# Designing a minibinder for a DUF3224 domain protein

A histidine on a loop marks our site on the target, a DUF3224 domain-containing protein from a Planctomycetota bacterium. Its ring can both pack against a partner and hydrogen-bond with it. A 64-residue helical binder meets this loop and the neighbouring strands, mostly through its third helix. Nothing here has been made or tested: structures and binding outcomes are all computed.

Target sequence: MPTANATFKIASWKEEPYTTEPQKMVQAHVARTFEGDLEGTSHTEYLMAYTPAGASFVGLERFTGKLKGKEGTFVFQREGDVGADGVVHERFHIIAGSGTGKLEGISGKGTWDSGHADSYPIAFEFTL

Starting binder: SVDELRAKLEAKADEIIEEYGEEGREIAIEYAEKAIENSGFSNTIKYTLMIVLKIHILRALKNQ

A model of the two together, with the target as the first chain:
Amino acid sequence: MPTANATFKIASWKEEPYTTEPQKMVQAHVARTFEGDLEGTSHTEYLMAYTPAGASFVGLERFTGKLKGKEGTFVFQREGDVGADGVVHERFHIIAGSGTGKLEGISGKGTWDSGHADSYPIAFEFTL
Amino acid sequence: SVDELRAKLEAKADEIIEEYGEEGREIAIEYAEKAIENSGFSNTIKYTLMIVLKIHILRALKNQ
Repeated sequence: MPTANATFKIASWKEEPYTTEPQKMVQAHVARTFEGDLEGTSHTEYLMAYTPAGASFVGLERFTGKLKGKEGTFVFQREGDVGADGVVHERFHIIAGSGTGKLEGISGKGTWDSGHADSYPIAFEFTL
Repeated sequence: SVDELRAKLEAKADEIIEEYGEEGREIAIEYAEKAIENSGFSNTIKYTLMIVLKIHILRALKNQ
């Protein structure tokens, strides 16, 4: 099964609270840039809950650009949490049927764990 | 370093929450935001560090 390896940076992050009691819950608007096997940008809409133990999130993210030179878009679903130590534990999968252009028919999945960094490595398995 | 700034801001948030209780929530958030913005770190680090500080402030409030 093919594997993609890339890095990303967070270009912007805006949170809009929609409840504050008993738990703070926000919508987050996040933009990323990608280099490597993914070359392009993405936008994510998260729903996040903050607690004293950490934060928990779900999100949908549309990537636009190239995967190993093949141009198109796809959507992937992220879910996970951030611990009190700031470490993210996330899993994600490509939503089947979301691929466009040369990425039509893409599916795949991966996980992502990270702390603080200027850029983050990300890897995933895919079929196209 | 990011770890040094994180530890400093966590300690400051603890001081603010101990002094002000619930009223210290926004005070601690604003203090962290200013310090992180002035840190010179990349946007990626600033955004993720701010999440950590928000979590820490909630934990400090619970421990009151």

In each round, a script edits the binder, working from the best design so far.

1. On helix 3, binder Leu49 touches target His116, Lys54 forms a salt bridge with target Glu15, and Arg59 rests on target Pro52. Do leucine 49 to glycine, lysine 54 to glutamate and arginine 59 to aspartate push affinity up or down? Down, by prediction, with no reliable placement for the binder. Glu54 would probably repel Glu15, and glycine tends to loosen helices.

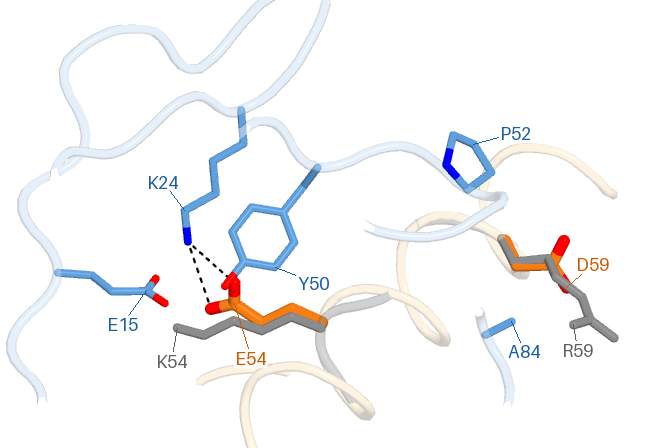
Lysine 54 to glutamate and arginine 59 to aspartate near target Glu15 and Pro52, with old side chains gray, new ones orange and target residues blue. Only one of the repeated predictions is pictured each time, with dashes for its possible hydrogen bonds; the text counts only contacts that most of the models share.

2. Binder Ile45 packs against target Ala117 and Asp118, Leu49 against His116, and Leu58 against Tyr50, Thr51 and Pro52. What's the verdict on isoleucine 45 to methionine, leucine 49 to glutamine and leucine 58 to aspartate? Unfavourable, with much weaker predicted binding. The docking becomes uncertain, perhaps because polar groups replace greasy contacts.

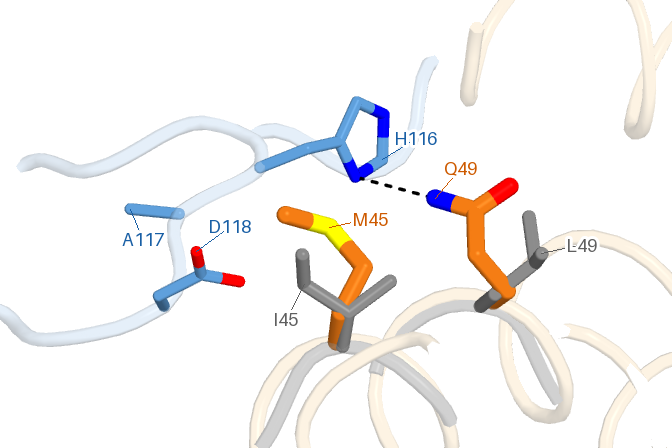
Isoleucine 45 to methionine and leucine 49 to glutamine, beside target His116, Ala117 and Asp118.

3. From helix 1, binder Arg6 hydrogen-bonds to the backbone of target Ala84 and Asp85, while Lys54 and Leu58 share target Tyr50. Arginine 6 to lysine, lysine 54 to tyrosine and leucine 58 to valine: keep or toss? Toss; predicted binding worsens sharply, and no convincing complex emerges. Tyrosine cannot keep the Glu15 salt bridge, and the other replacements may lack reach.

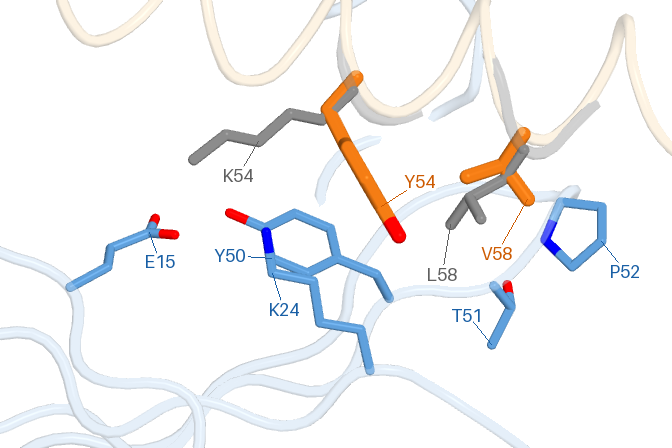
Lysine 54 to tyrosine and leucine 58 to valine, beside target Glu15, Tyr50 and Pro52.

4. Binder Ile51 touches target Trp13, Ile55 lies on target Tyr50, Gly54 and Ala84, and Arg59 meets Pro52. What happens if we go with isoleucine 51 to leucine, isoleucine 55 to glutamine and arginine 59 to valine? Modelled binding gets much weaker, and the fit is unresolved. Polar glutamine on a largely nonpolar patch is one suspect.

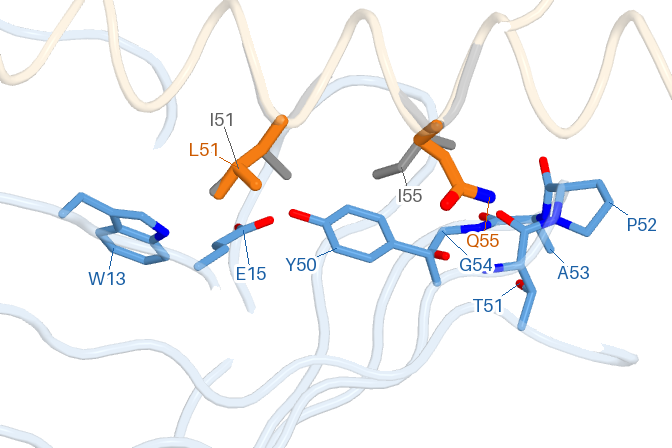
Isoleucine 55 to glutamine and isoleucine 51 to leucine, overlaid on the earlier pose near target Trp13 and Tyr50.

5. Binder Leu58 and Arg59 both contact target Pro52. Do leucine 58 to tyrosine and arginine 59 to valine weaken the interaction? Yes, the prediction is weaker, with no dependable pose. Tyrosine may be too bulky here, or valine too short.

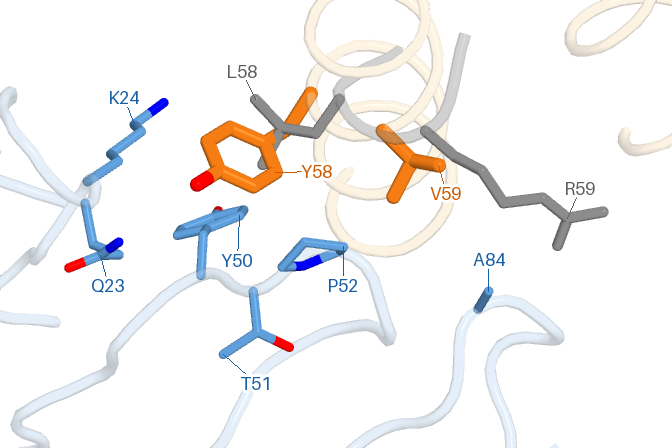
Leucine 58 to tyrosine and arginine 59 to valine, beside target Tyr50, Thr51 and Pro52.

6. Binder Glu22, on helix 2, has no lasting target contact. Tyr47 packs on target Ile10, Ser12 and Trp13, and Thr48 hydrogen-bonds to His116. How does a variant with glutamate 22 to lysine, tyrosine 47 to phenylalanine and threonine 48 to histidine fare? Far better in the model, so all three carry forward. Binder His48 lies against target Gly86, Gly115 and His116, Phe47 trades Ser12 for Val30, and Lys22 stays clear. Binder Asn43 and Lys46 reach Trp13 as Ile51 leaves it. Histidine plausibly fills the space beside the glycines, though no edit is isolated.

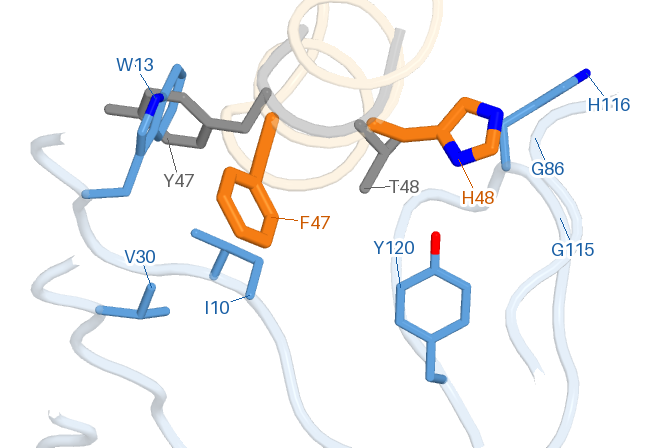
Tyrosine 47 to phenylalanine and threonine 48 to histidine, among target Ile10, Trp13, Gly115 and His116.

7. On helix 1, binder Asp3 only grazes target His116, and Lys8 sits off the interface. Do aspartate 3 to tyrosine and lysine 8 to glutamate move affinity up or down? Up, the model says, and both stay. Tyr3 packs on His116, binder Arg6 gains a hydrogen bond to it, and binder His48 bonds to the backbone of target Gly86. Glu8 makes no steady contact, so the added ring is the likelier cause.

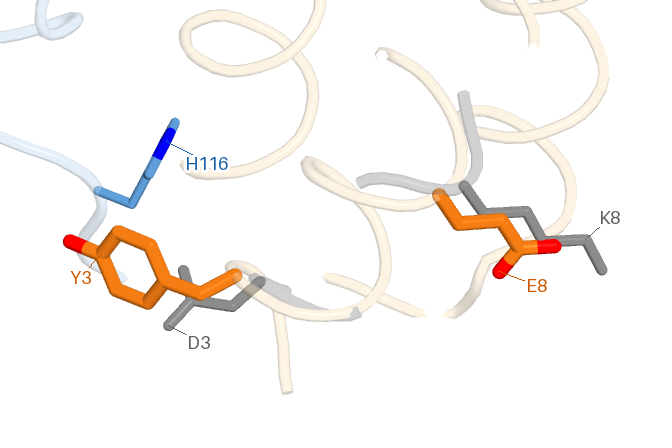
Aspartate 3 to tyrosine and lysine 8 to glutamate, with target His116.

8. Binder Val2 touches target His116, while Leu58 covers Tyr50, Thr51 and Pro52. What's the verdict on valine 2 to arginine and leucine 58 to phenylalanine? Strongly unfavourable for predicted binding. Arg2 bonds to the His116 backbone, but binder Arg6 loses its bond to that residue, and Phe58 misses Tyr50. The new bond apparently cannot repay the losses.

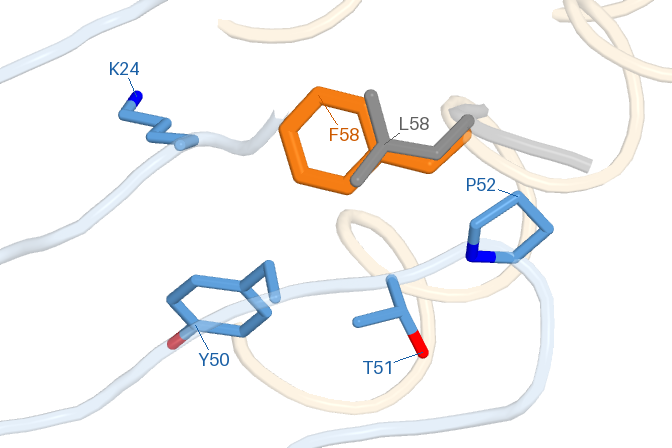
Leucine 58 to phenylalanine, beside target Tyr50, Thr51 and Pro52.

9. Binder Thr44 hydrogen-bonds to the backbone of target Ile10 and Asp118, and Ile55 nestles against target Tyr50, Gly54, Ala55 and Val82. Threonine 44 to valine and isoleucine 55 to tyrosine: keep or toss? Toss; computed binding falls steeply, leaving the docking in doubt. Valine lacks threonine's bonding hydroxyl, and tyrosine may crowd its patch.

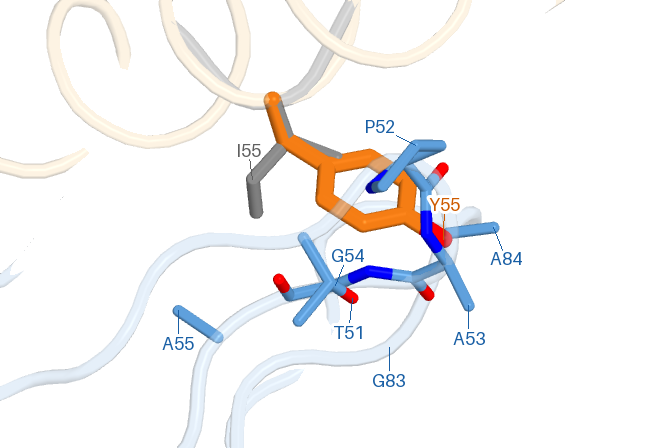
Isoleucine 55 to tyrosine, overlaid on the earlier pose near target Gly54 and Ala55.

10. Binder Phe47 covers target Ile10, Trp13 and Val30, and Arg59 leans on Pro52. What happens with phenylalanine 47 to asparagine and arginine 59 to proline? Expected binding gets far weaker, without a trustworthy complex. Asparagine gives up the aromatic surface, and proline probably disrupts the helix.

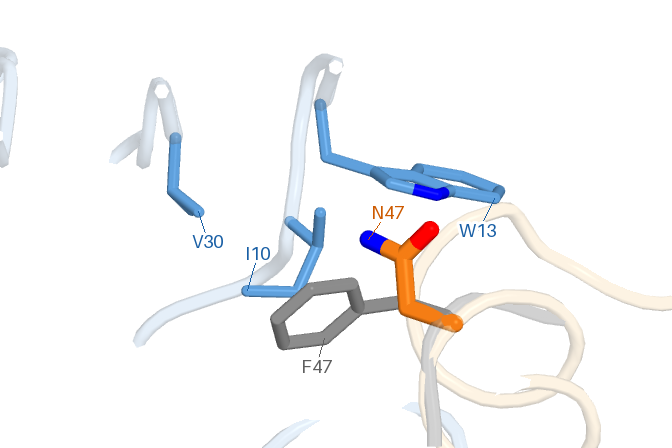
Phenylalanine 47 to asparagine, overlaid on the earlier pose near target Ile10, Trp13 and Val30.

11. Binder Ile29, on helix 2, brushes target Lys24, and Ile51 now packs on target Tyr50 and Val82. Do isoleucine 29 to valine and isoleucine 51 to arginine weaken the interaction? Yes, greatly, in the prediction. Val29 loses touch, Arg51 merely skims target Met48, Tyr50, Val82 and Val88, and binder Arg6 and His48 lose hydrogen bonds. A charge likely suits these nonpolar surroundings poorly.

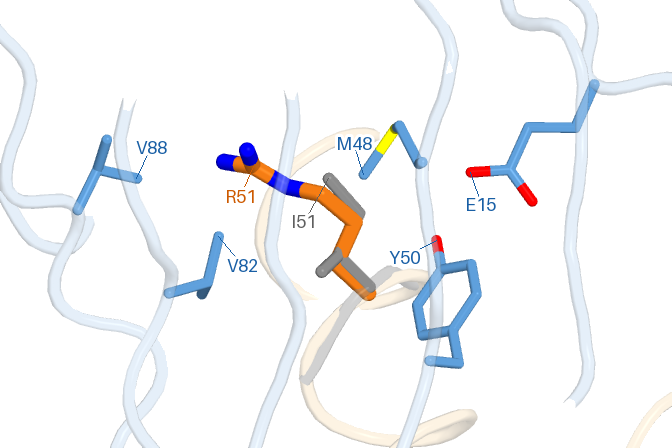
Isoleucine 51 to arginine, among target Met48, Tyr50, Val82 and Val88.

12. Binder Asn43 bonds to the backbone of target Ala11, Thr44 to that of Ile10 and Asp118, and Leu58 packs by Pro52. How do asparagine 43 to phenylalanine, threonine 44 to leucine and leucine 58 to tyrosine fare? Far worse, by computation, with no settled binding position. Neither Phe43 nor Leu44 can make those side-chain hydrogen bonds, which may be the cost.

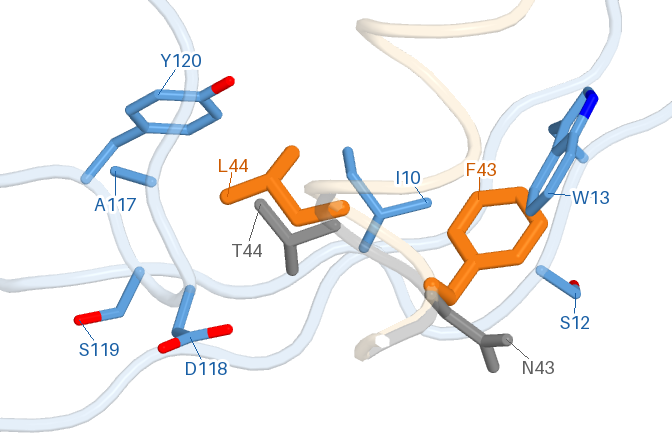
Threonine 44 to leucine and asparagine 43 to phenylalanine, overlaid on the earlier pose near target Ile10, Trp13 and Asp118.

13. Binder Arg6 hydrogen-bonds to target Asp85 and His116, and His48 to target Gly86, Gly115 and Tyr120. Do arginine 6 to glutamate and histidine 48 to tyrosine send affinity up or down? Far down, as modelled, and the pose is unreliable. Glutamate cannot donate arginine's bonds, and tyrosine may outgrow histidine's niche.

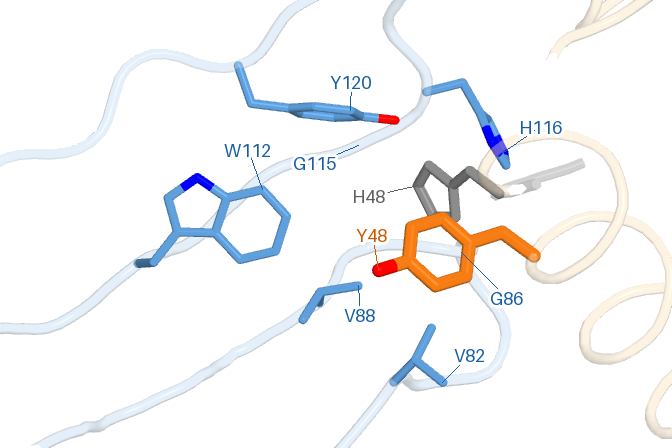
Histidine 48 to tyrosine, among target Gly86, Gly115, His116 and Tyr120.

14. Binder Ile29 skims target Lys24, and Leu49 is back against His116. What's the verdict on isoleucine 29 to glutamate and leucine 49 to valine? Neutral; predicted binding hardly moves, so neither is adopted. Glu29 forms a salt bridge with Lys24 and Val49 keeps the His116 contact, but binder His48 and Val52 lose some packing. Gains and losses may cancel.

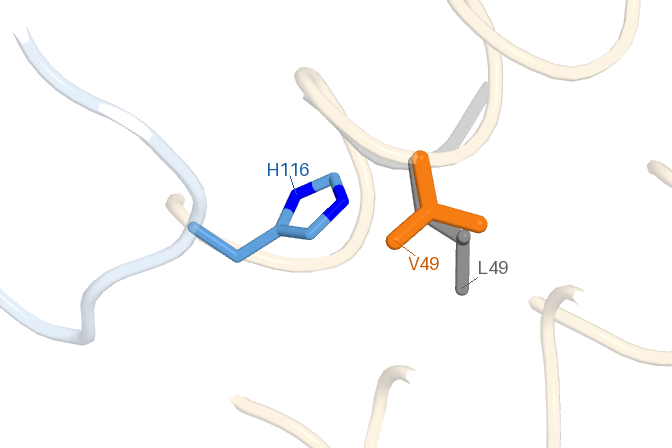
Leucine 49 to valine, beside target His116.

15. Binder Asn43 contacts target Ala11 and Trp13, and Leu49 meets His116. Asparagine 43 to tyrosine and leucine 49 to asparagine: keep or toss? Toss; modelled binding is much worse, with no clear docking. The pair probably sacrifices both a backbone hydrogen bond and nonpolar cover for His116.

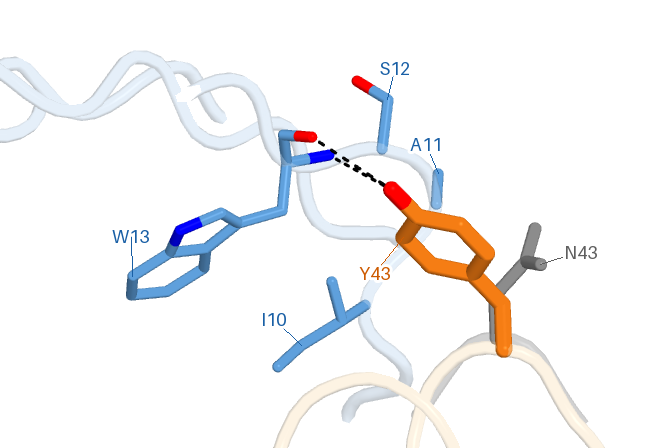
Asparagine 43 to tyrosine, beside target Ala11 and Trp13.

16. Binder Asn43 and Leu49 hold those same contacts, and Val52 touches target Gly86. What happens with asparagine 43 to glycine, leucine 49 to alanine and valine 52 to threonine? Predicted binding weakens greatly, and the binder's placement is unclear. Smaller or more polar side chains presumably offer less to pack against.

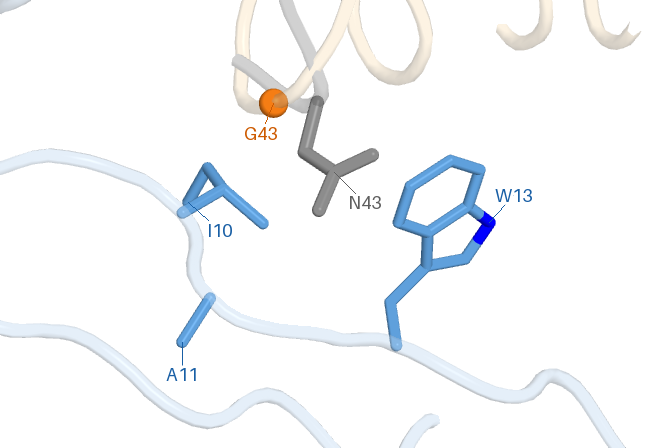
Asparagine 43 to glycine, overlaid on the earlier pose near target Ala11 and Trp13.

17. Binder Phe47 sits on target Ile10, Trp13 and Val30, while Leu53, also on helix 3, has no steady partner on the target. Do phenylalanine 47 to tyrosine and leucine 53 to methionine weaken the interaction? No, it is predicted to tighten, and both carry forward. Tyr47 regains Ser12 and Met53 stays clear. Binder Ile51 returns to Trp13 as Asn43 and Lys46 leave it, and His48 gains packing on target Tyr120 but loses its Gly115 bond. The contacts don't single out a cause, although the reversal suggests phenylalanine was not what helped in round 6.

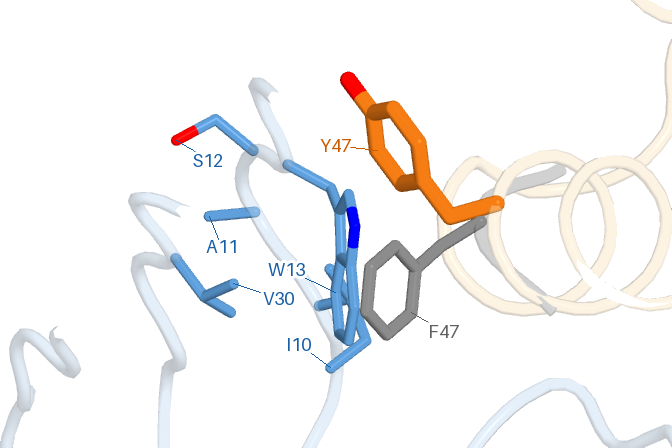
Phenylalanine 47 to tyrosine, beside target Ile10, Ser12 and Trp13.

18. Binder Leu49 packs on target His116, and Lys54 pairs with Glu15 while lying near the like-charged target Lys24. How do leucine 49 to serine and lysine 54 to leucine fare? Far worse in the prediction, which offers no firm pose. Any relief from repulsion seems outweighed by the lost salt bridge, lost packing, or both.

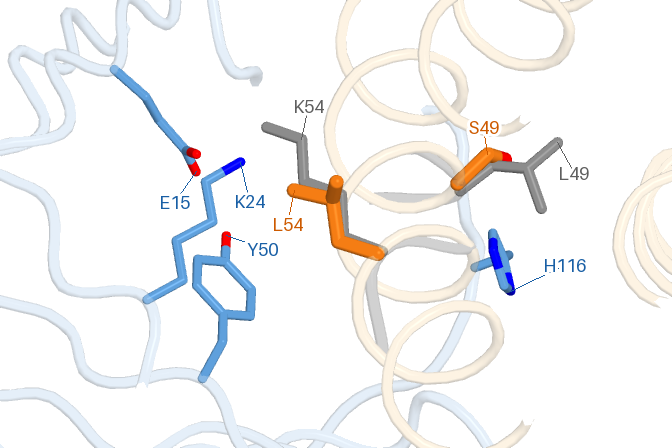
Lysine 54 to leucine and leucine 49 to serine, with target Glu15, Lys24, Tyr50 and His116.

19. Binder Glu18, on helix 1, and Glu33, on helix 2, lack steady target contacts. Do glutamate 18 to alanine and glutamate 33 to glutamine push affinity up or down? Neither direction, the model suggests, so they are left behind. Binder Ile51 slips off target Val82, but both new residues remain off the interface, which likely explains the indifference.

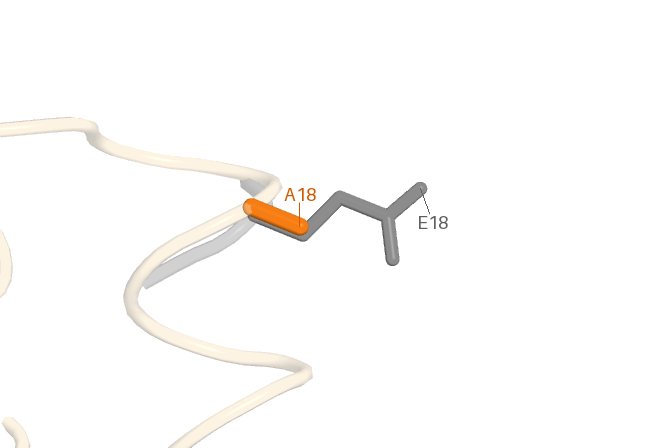
Glutamate 18 to alanine, with no target residue close enough to draw.

The best design overall comes from round 17, with a confidently modelled interface and far better predicted binding than the start. It carries Tyr3, Glu8, Lys22, His48 and Met53, with the original Tyr47 restored.

Final binder: SVYELRAELEAKADEIIEEYGKEGREIAIEYAEKAIENSGFSNTIKYHLMIVMKIHILRALKNQ

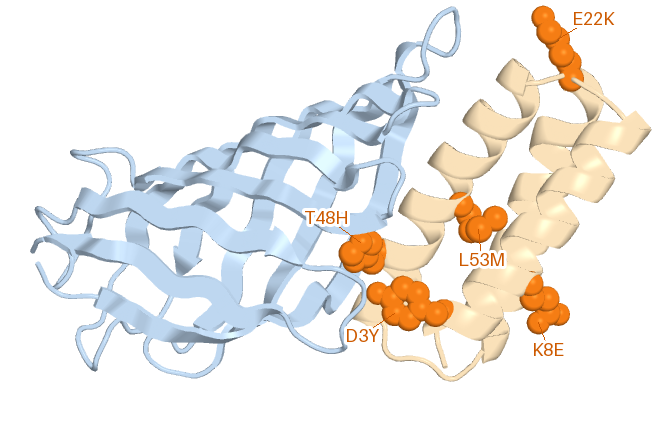
The final complex, with the target pale blue, the binder pale orange and side chains that differ from the start as orange spheres.

So what does this target want? Because edits come in groups, each preference is an inference. The predictions favour surrounding target His116 with binder Val2, Tyr3, Arg6, His48 and a nonpolar residue at 49, where leucine or valine serves. They favour small hydrogen-bonding side chains at binder 43 and 44, an aromatic ring at 47 against target Ile10 and Trp13, and Lys54 opposite target Glu15. Around target Tyr50 and Pro52, they favour binder Ile51, Ile55 and Leu58, with Arg59 alongside.

The things to avoid, by these same predictions, are charged or polar groups at binder 51, 55 and 58, bulky rings at 55 and 58, tiny or polar residues at 49, glycine or proline in helix 3, and losing the side chains that bond to the target's backbone.